Side-chain preferences of a minibinder against a SprT-like domain-containing protein

This site on a SprT-like domain-containing protein posed a mixed chemical problem. A binder had to cover aromatic and aliphatic side chains, accommodate several arginines around them, and meet a stretch of exposed backbone. The candidate was a 78-residue minibinder that faced the site with two helices. All structures and binding effects described here were predicted by computation, and none was measured in a laboratory.

Target sequence: MSIKERDSQRSKLYKAEGVLRSRAARLETVPDIERFIAKVIARAPIQERYGRWLRTPIKVKDGRGRSNAGGHERYITMPLWSRTDHIVLHELAHTLTRRKHGLDVAGHGWQYAAIYLDLVWFGMGREAHDVLKASFKAGKVRFAEPRKRAPLTDEAKAVLAGRLKTARDARLAA

Starting binder sequence: SAEEREIQDAIEDIAAFFKAGNSQDKVREMIENMSSHLGRRVLKAAVRRFLKNVPEGTPEQREVLREYLRRADAADAQ

Co-folded model of the target and the binder:
């Protein structure tokens, strides 16, 4: 059993994505939402990046009376209040995050934010993407994999060992 | 207007949610989900209009809406 990552940037992400509201287009019906999703996922870059996690269909559910707006592994729920393209993309990003990264990652972590940015680019256009990305940067929302240290070369190990010795010597001299 | 449309859609969804017999905890979840996306001004307007004009919901369900308004009004006063 794996340990679920804490969803520490959830609030920052919701605040930051608010910039999309002024650009959002309404999708009147469940079939309209289905057609929108189909157009987004058919884009060649989306298929190239996410195609293996799009082979299973994504059902769009009404959501009225039983659920919130939500993105699940096999379906998305879209009550009336939530039926705009940017909220559809928010929920589709959850579906792809669950399929690609599993349930142990943070629900609104950097994996989610990266997928959401891609979906906004191909679903709402480059300007919407650029506005969202700038808002993520301003709001300190992470959307890239944390940098991993490269394996140390012998030369880098020698430099590091020298720094640690120097710092130790400085502490002992004080 | 687009904002009036959001308000009306939220009112209809709240009514359907109450009619389905959802618990107070489920209503709180719905309110938080709506709040995350709609923002405080739009959701306050929807909740106020619902409480004034729509008789749907048990007293317990409707009290959750009043709790939200109190929190939202307090937040606006700060």
């Amino acid at each position: 059993m794996s340990i679920k990552e804490r969803d520490s940037q959830r609030s920052k992400l919701y605040k930051a994505e608010g910039v999309l509201r002024s650009r959002a287009a309404r999708l009147e019906t469940v079939p309209d939402i289905e057609r929108f999703i189909a157009k987004v996922i058919a884009r060649a870059p989306i298929q190239e990046r996410y195609g293996r996690w799009l082979r299973t269909p994504i059902k769009v559910k009404d959501g009225r009376g039983r659920s919130n707006a939500g993105g699940h592994e096999r379906y998305i729920t879209m009550p009336l209040w939530s039926r705009t393209d940017h909220i559809v993309l928010h929920e589709l990003a959850h579906t792809l995050t669950r399929r690609k990264h599993g349930l142990d990652v943070a629900g609104h972590g950097w994996q989610y934010a990266a997928i959401y940015l891609d979906l906004v680019w191909f679903g709402m256009g480059r300007e919407a993407h650029d506005v969202l990305k700038a808002s993520f940067k301003a709001g300190k929302v992470r959307f890239a994999e944390p940098r991993k240290r490269a394996p140390l070369t012998d030369e880098a190990k020698a430099v590091l060992a020298g720094r640690l010795k120097t710092a130790r010597d400085a502490r002992l001299a004080a | 207007s687009a904002e009036e449309r959001e308000i009306q859609d939220a009112i209809e969804d709240i009514a359907a949610f109450f009619k389905a017999g959802n618990s107070q905890d489920k209503v709180r979840e719905m309110i938080e989900n709506m709040s995350s996306h709609l923002g405080r001004r739009v959701l306050k307007a929807a909740v106020r209009r619902f409480l004034k004009n729509v008789p749907e919901g048990t007293p317990e369900q409707r009290e959750v809406l009043r709790e939200y308004l109190r929190r939202a009004d307090a937040a606006d006063a700060q």

In the starting model, the binder's first helix ran past target R26, L80, W81 and the loop around G65. Its second helix lay against target Y14, N68, W81, I87 and H90. Each mutant was compared with the parent sequence, meaning the highest-ranked design up to that point.

The replacement N33→D, in the binder's second helix, was predicted to destabilize the complex and was set aside. Asparagine rested against target N68 and W81 and hydrogen-bonded to the backbone of target A69. Aspartate kept these contacts, so they did not explain the loss, although partly burying a negative charge may have been costly.

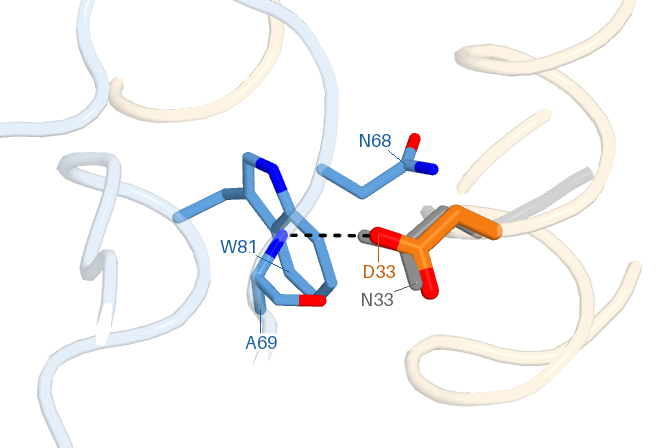
N33→D is shown with target N68, A69 and W81, with the old side chain in gray, the new one in orange and target residues in blue. Throughout, dashed lines are the polar contacts of just the one model drawn; the text goes by what most predictions agree on, which may be fewer bonds.

With G39→E, in the loop after the second helix, predicted affinity was higher. Glycine had no consistent target contact, whereas glutamate grazed target R21 and plausibly added electrostatic attraction. Elsewhere, binder D13 and M30 gained contacts with target S67, while binder E6 lost its salt bridge to target R21 and binder A20 left target G65. E39 entered the parent sequence.

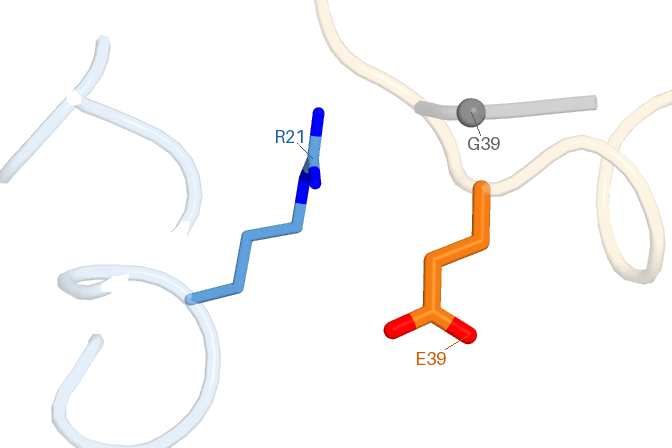
G39→E is shown beside target R21.

The N33→T mutant underperformed badly in silico and was dropped. It could not be placed reliably on the target, so the fate of the contacts with target N68, A69 and W81 was unknown. Threonine is branched near the backbone and has less reach than asparagine, which could have compromised both the helix and the hydrogen bond.

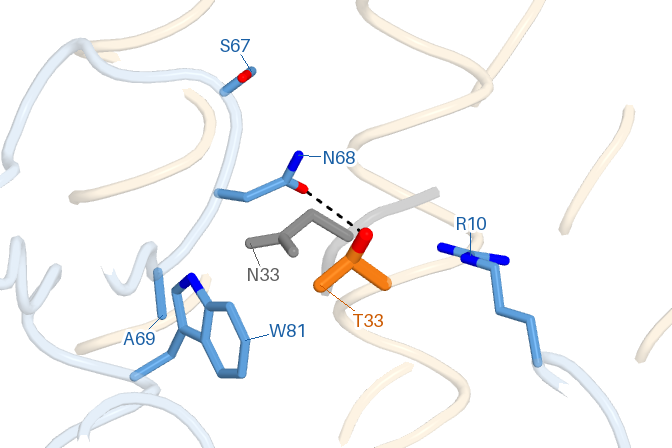
N33→T is shown with target R10, S67, N68, A69 and W81.

E29→L, in the second helix, left predicted affinity about the same and was not adopted. Glutamate and leucine each made only glancing contact with target N68. The position seemed too peripheral for the exchange of a charge for a hydrocarbon to matter.

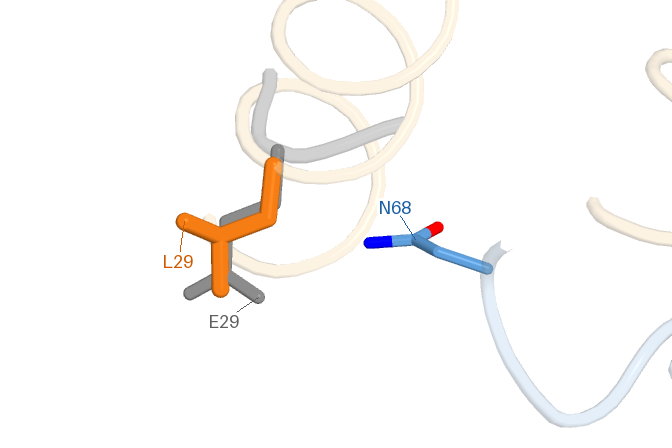
E29→L is shown next to target N68.

H37→F, at the end of the second helix, was predicted to destabilize the complex severely, so histidine stayed. Both rings sat against target Y14, W81, I87 and H90, with a hydrogen bond from the binder backbone to target R21. The differences lay farther away, where binder E29 and N33 gained hydrogen bonds to target S67 but binder D9, D13 and N22 lost contacts. The larger ring may have fitted poorly and shifted the binder.

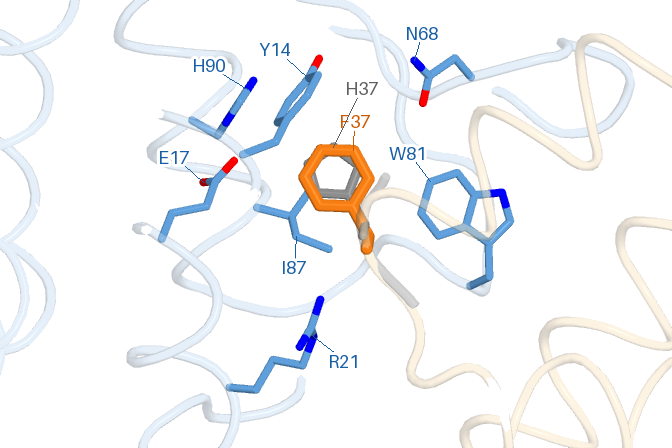
H37→F is shown among target residues including Y14, R21, W81, I87 and H90.

For L38→N, just beyond that helix, predicted affinity was far lower, and the parent sequence was retained. Leucine had lain against target W81, and the mutant gave no dependable bound structure. A polar amide was probably a poor substitute for a hydrocarbon covering the indole ring.

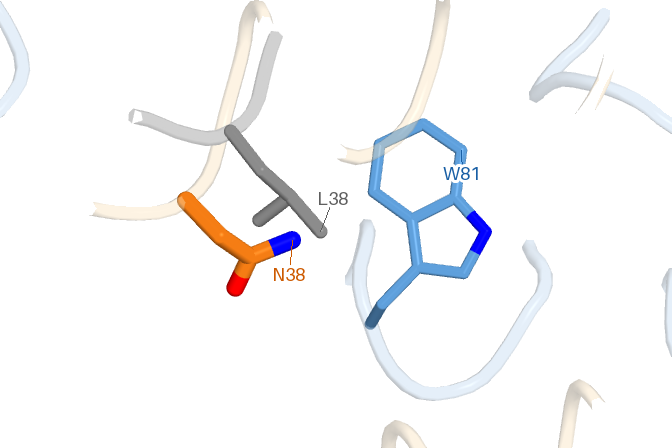
L38→N is shown with target W81.

The E6→L mutant, altered in the first helix, outperformed the parent sequence in silico. Glutamate had lacked a steady target partner since E39 was introduced, and leucine just brushed target W81. Binder D13 formed a salt bridge with target R64 and binder A20 returned to target G65, while contacts with target S67 were lost. So light a touch hardly explained the gain, and removing an unpaired charge or adjusting the pose may have contributed. L6 was carried forward with E39.

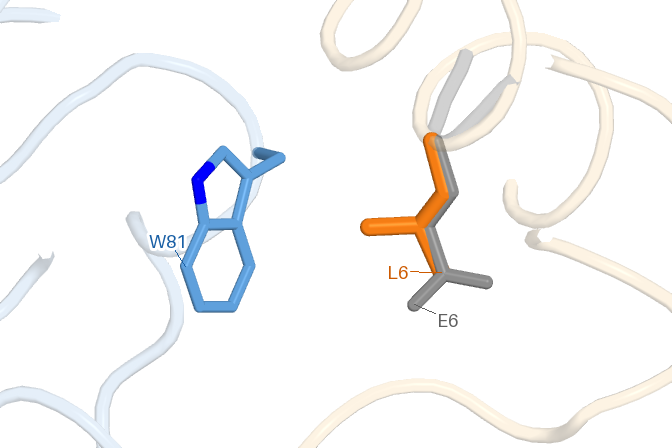
E6→L is shown near target W81.

R5→Y, also in the first helix, made predicted affinity much lower and was rejected. Arginine had formed a salt bridge with target E28 while lying against the similarly charged target R26. With tyrosine, the binding arrangement was too uncertain to interpret. The salt bridge was presumably worth more than any relief from repulsion between the arginines.

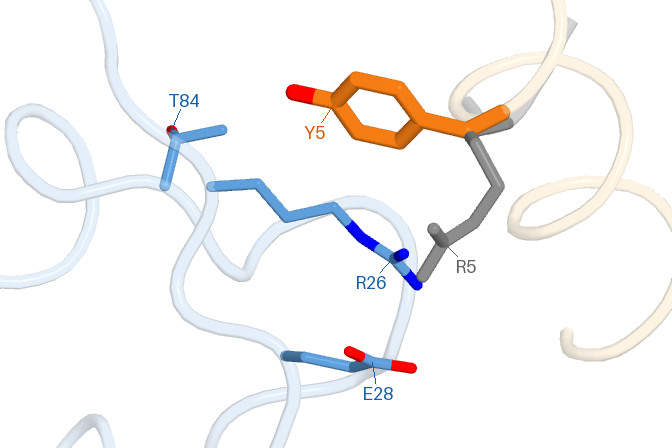
R5→Y is shown with target R26, E28 and T84.

One helical turn along, D9→A was predicted to destabilize the complex greatly and was not kept. Aspartate paired with target R26 and lay against target L80 and W81, whereas alanine reached only L80. The salt bridge from binder D13 to target R64 also disappeared. Gains at binder L6, F17 and E29 did not compensate, which suggested that charge pairing helped anchor this helix.

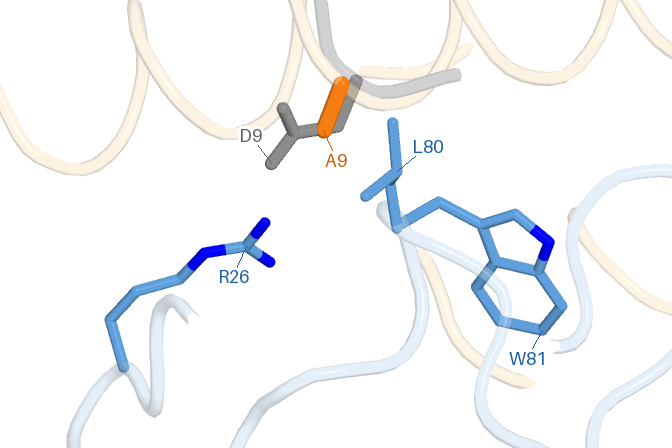
D9→A is shown with target R26, L80 and W81.

The N33→H mutant underperformed by a wide margin in silico, leaving asparagine in place. Histidine preserved the contacts with target N68 and W81 and the hydrogen bond to target A69, and it also pressed against A69. These contacts offered no clear reason for the drop. Taken with aspartate and threonine, the result suggested a need for the particular size and hydrogen-bonding geometry of a small neutral amide.

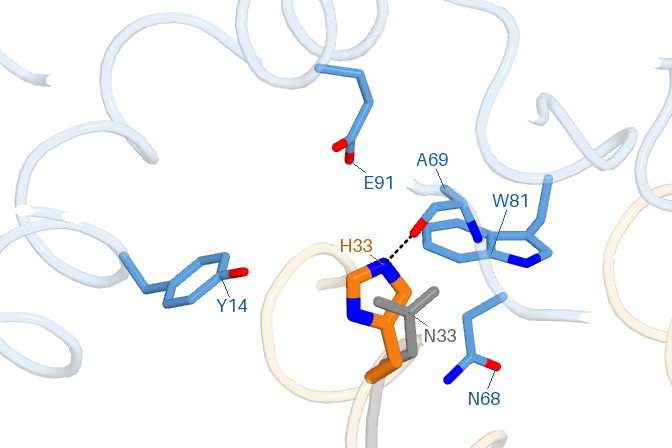
N33→H is shown with target Y14, N68, A69, W81 and E91.

F17→N, in the first helix, was predicted to stabilize the complex. Phenylalanine had leaned on target G65 and R66. Asparagine hydrogen-bonded to the backbone of target R66, and its own backbone bonded to that of target G65. Binder D13 also engaged target S67, although binder K26 came near the like charge of target R66. The loop's exposed peptide groups apparently suited a polar partner better than an aromatic ring. N17 joined L6 and E39 in the parent sequence.

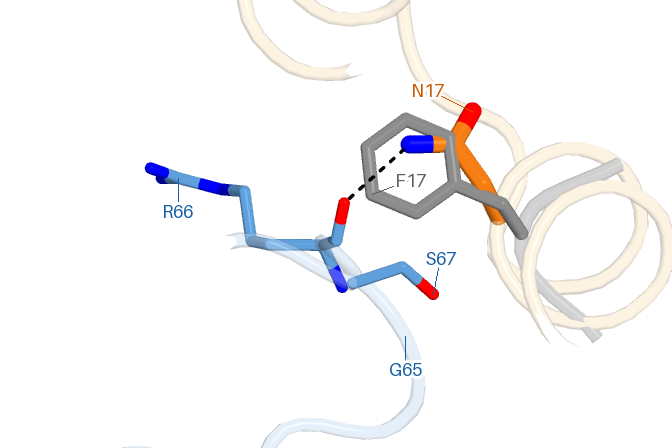
F17→N is shown alongside target G65, R66 and S67.

After H37→L, predicted affinity was essentially unchanged, and histidine was retained. Leucine contacted the same target residues, Y14, W81, I87 and H90, and kept the backbone hydrogen bond to target R21, though the bond between binder N17 and target G65 was lost. Since leucine was tolerated and phenylalanine was not, fit seemed more important here than aromaticity or hydrophobicity alone.

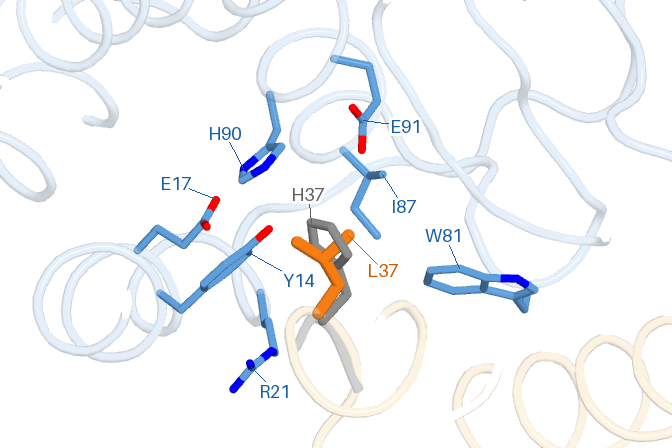
H37→L is shown among target residues including Y14, R21, W81, I87 and H90.

The H37→T mutant had far lower predicted affinity and was discarded. Threonine still touched target W81 and I87 but lost target Y14, H90 and the hydrogen bond to R21. The binder gained contacts around target S67 while its R5 and D9 lost some of theirs. Threonine was probably too short to span the pocket that histidine and leucine filled.

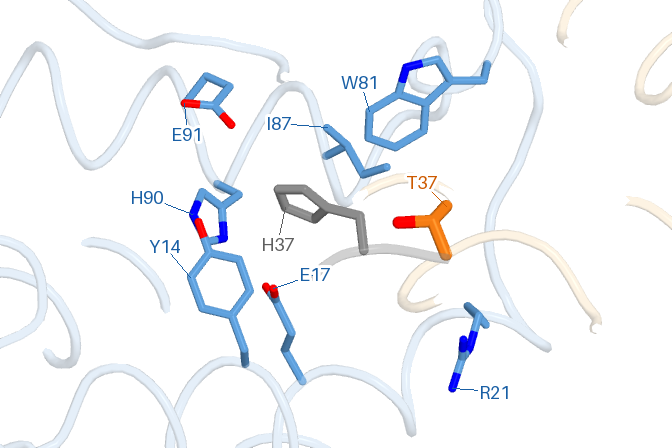
H37→T is shown with surrounding target residues, including Y14, W81, I87 and H90.

S36→R, in the second helix, underperformed in silico and was not carried forward. Serine hydrogen-bonded to target R10 and sat against target Y14. Arginine kept the Y14 contact and bonded through its backbone to target R21, but the bond to R10 was gone, as were some contacts of binder R5, D9 and D13. A long cation may have been hard to accommodate among the target's arginines without moving the binder.

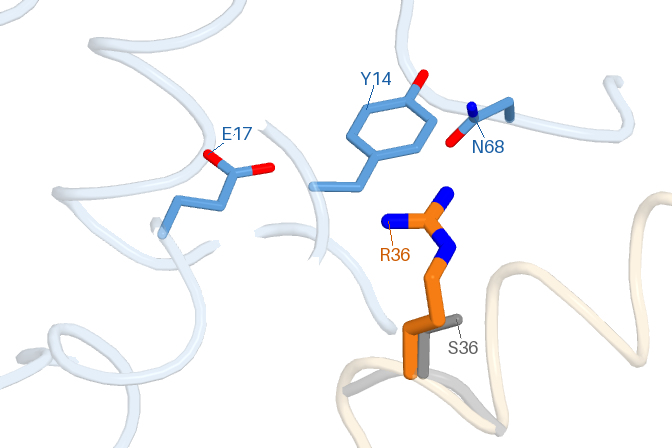
S36→R is shown with target Y14, E17 and N68, with the old binder superimposed on the new pose.

H37→E was predicted to destabilize the complex strongly, and the parent sequence stood. Glutamate formed a salt bridge with target R21 and a hydrogen bond with target H86, and it stayed against target W81 and I87. However, it gave up target Y14 and H90 and approached the negative charge of target E17. The new polar bonds apparently could not repay the repulsion and the poorer filling of the pocket.

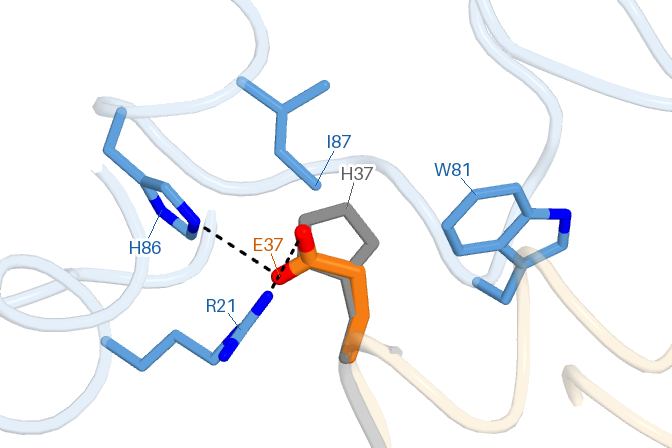
H37→E is shown with target R21, W81, H86 and I87, with the old binder superimposed on the new pose.

The E12→A mutant performed on a par with the parent sequence in silico and was not adopted. Glutamate, in the first helix, had rested on target L80, whereas alanine hydrogen-bonded through its backbone to target R64. Binder N17 gained contact with target R66 and lost its bond to target G65. Either these changes offset one another or the glutamate contributed little.

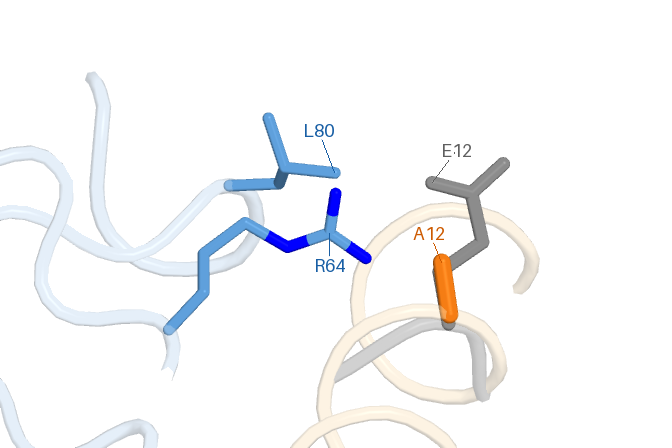
E12→A is shown with target R64 and L80.

The best design overall carried E6→L + F17→N + G39→E. It far outperformed the starting sequence in silico, and its interface was modelled with confidence.

Final binder sequence: SAEERLIQDAIEDIAANFKAGNSQDKVREMIENMSSHLERRVLKAAVRRFLKNVPEGTPEQREVLREYLRRADAADAQ

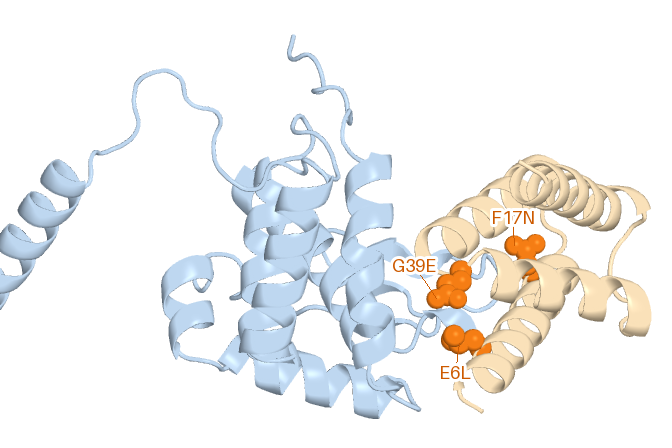
The whole final complex is shown with the target in pale blue, the binder in pale orange and the side chains that differ from the start as orange spheres.

The predictions favored a binder that surrounded target W81 with well-fitting side chains and paired the charges nearby. On the first helix, this meant binder R5 against target E28 and binder D9 against target R26. Binder D13 also looked central, linking target R64, S67, L80 and W81, but it was never varied. At the second helix and just beyond, the models preferred asparagine at binder position 33 for the backbone of target A69, a medium-sized histidine or leucine at 37, and a hydrophobic leucine at 38. Around the edge, they favored leucine at binder position 6, a hydrogen-bonding asparagine at 17, the small serine at 36 and glutamate at 39, near target R21. Binder positions 12 and 29 each tolerated the one replacement tried.

The predictions argued against removing the salt bridges at binder positions 5 and 9, putting arginine at 36 or a polar amide at 38, and placing a bulkier, shorter or acidic side chain at 37. They also disfavored every replacement tried for binder N33, even those that appeared to keep its contacts.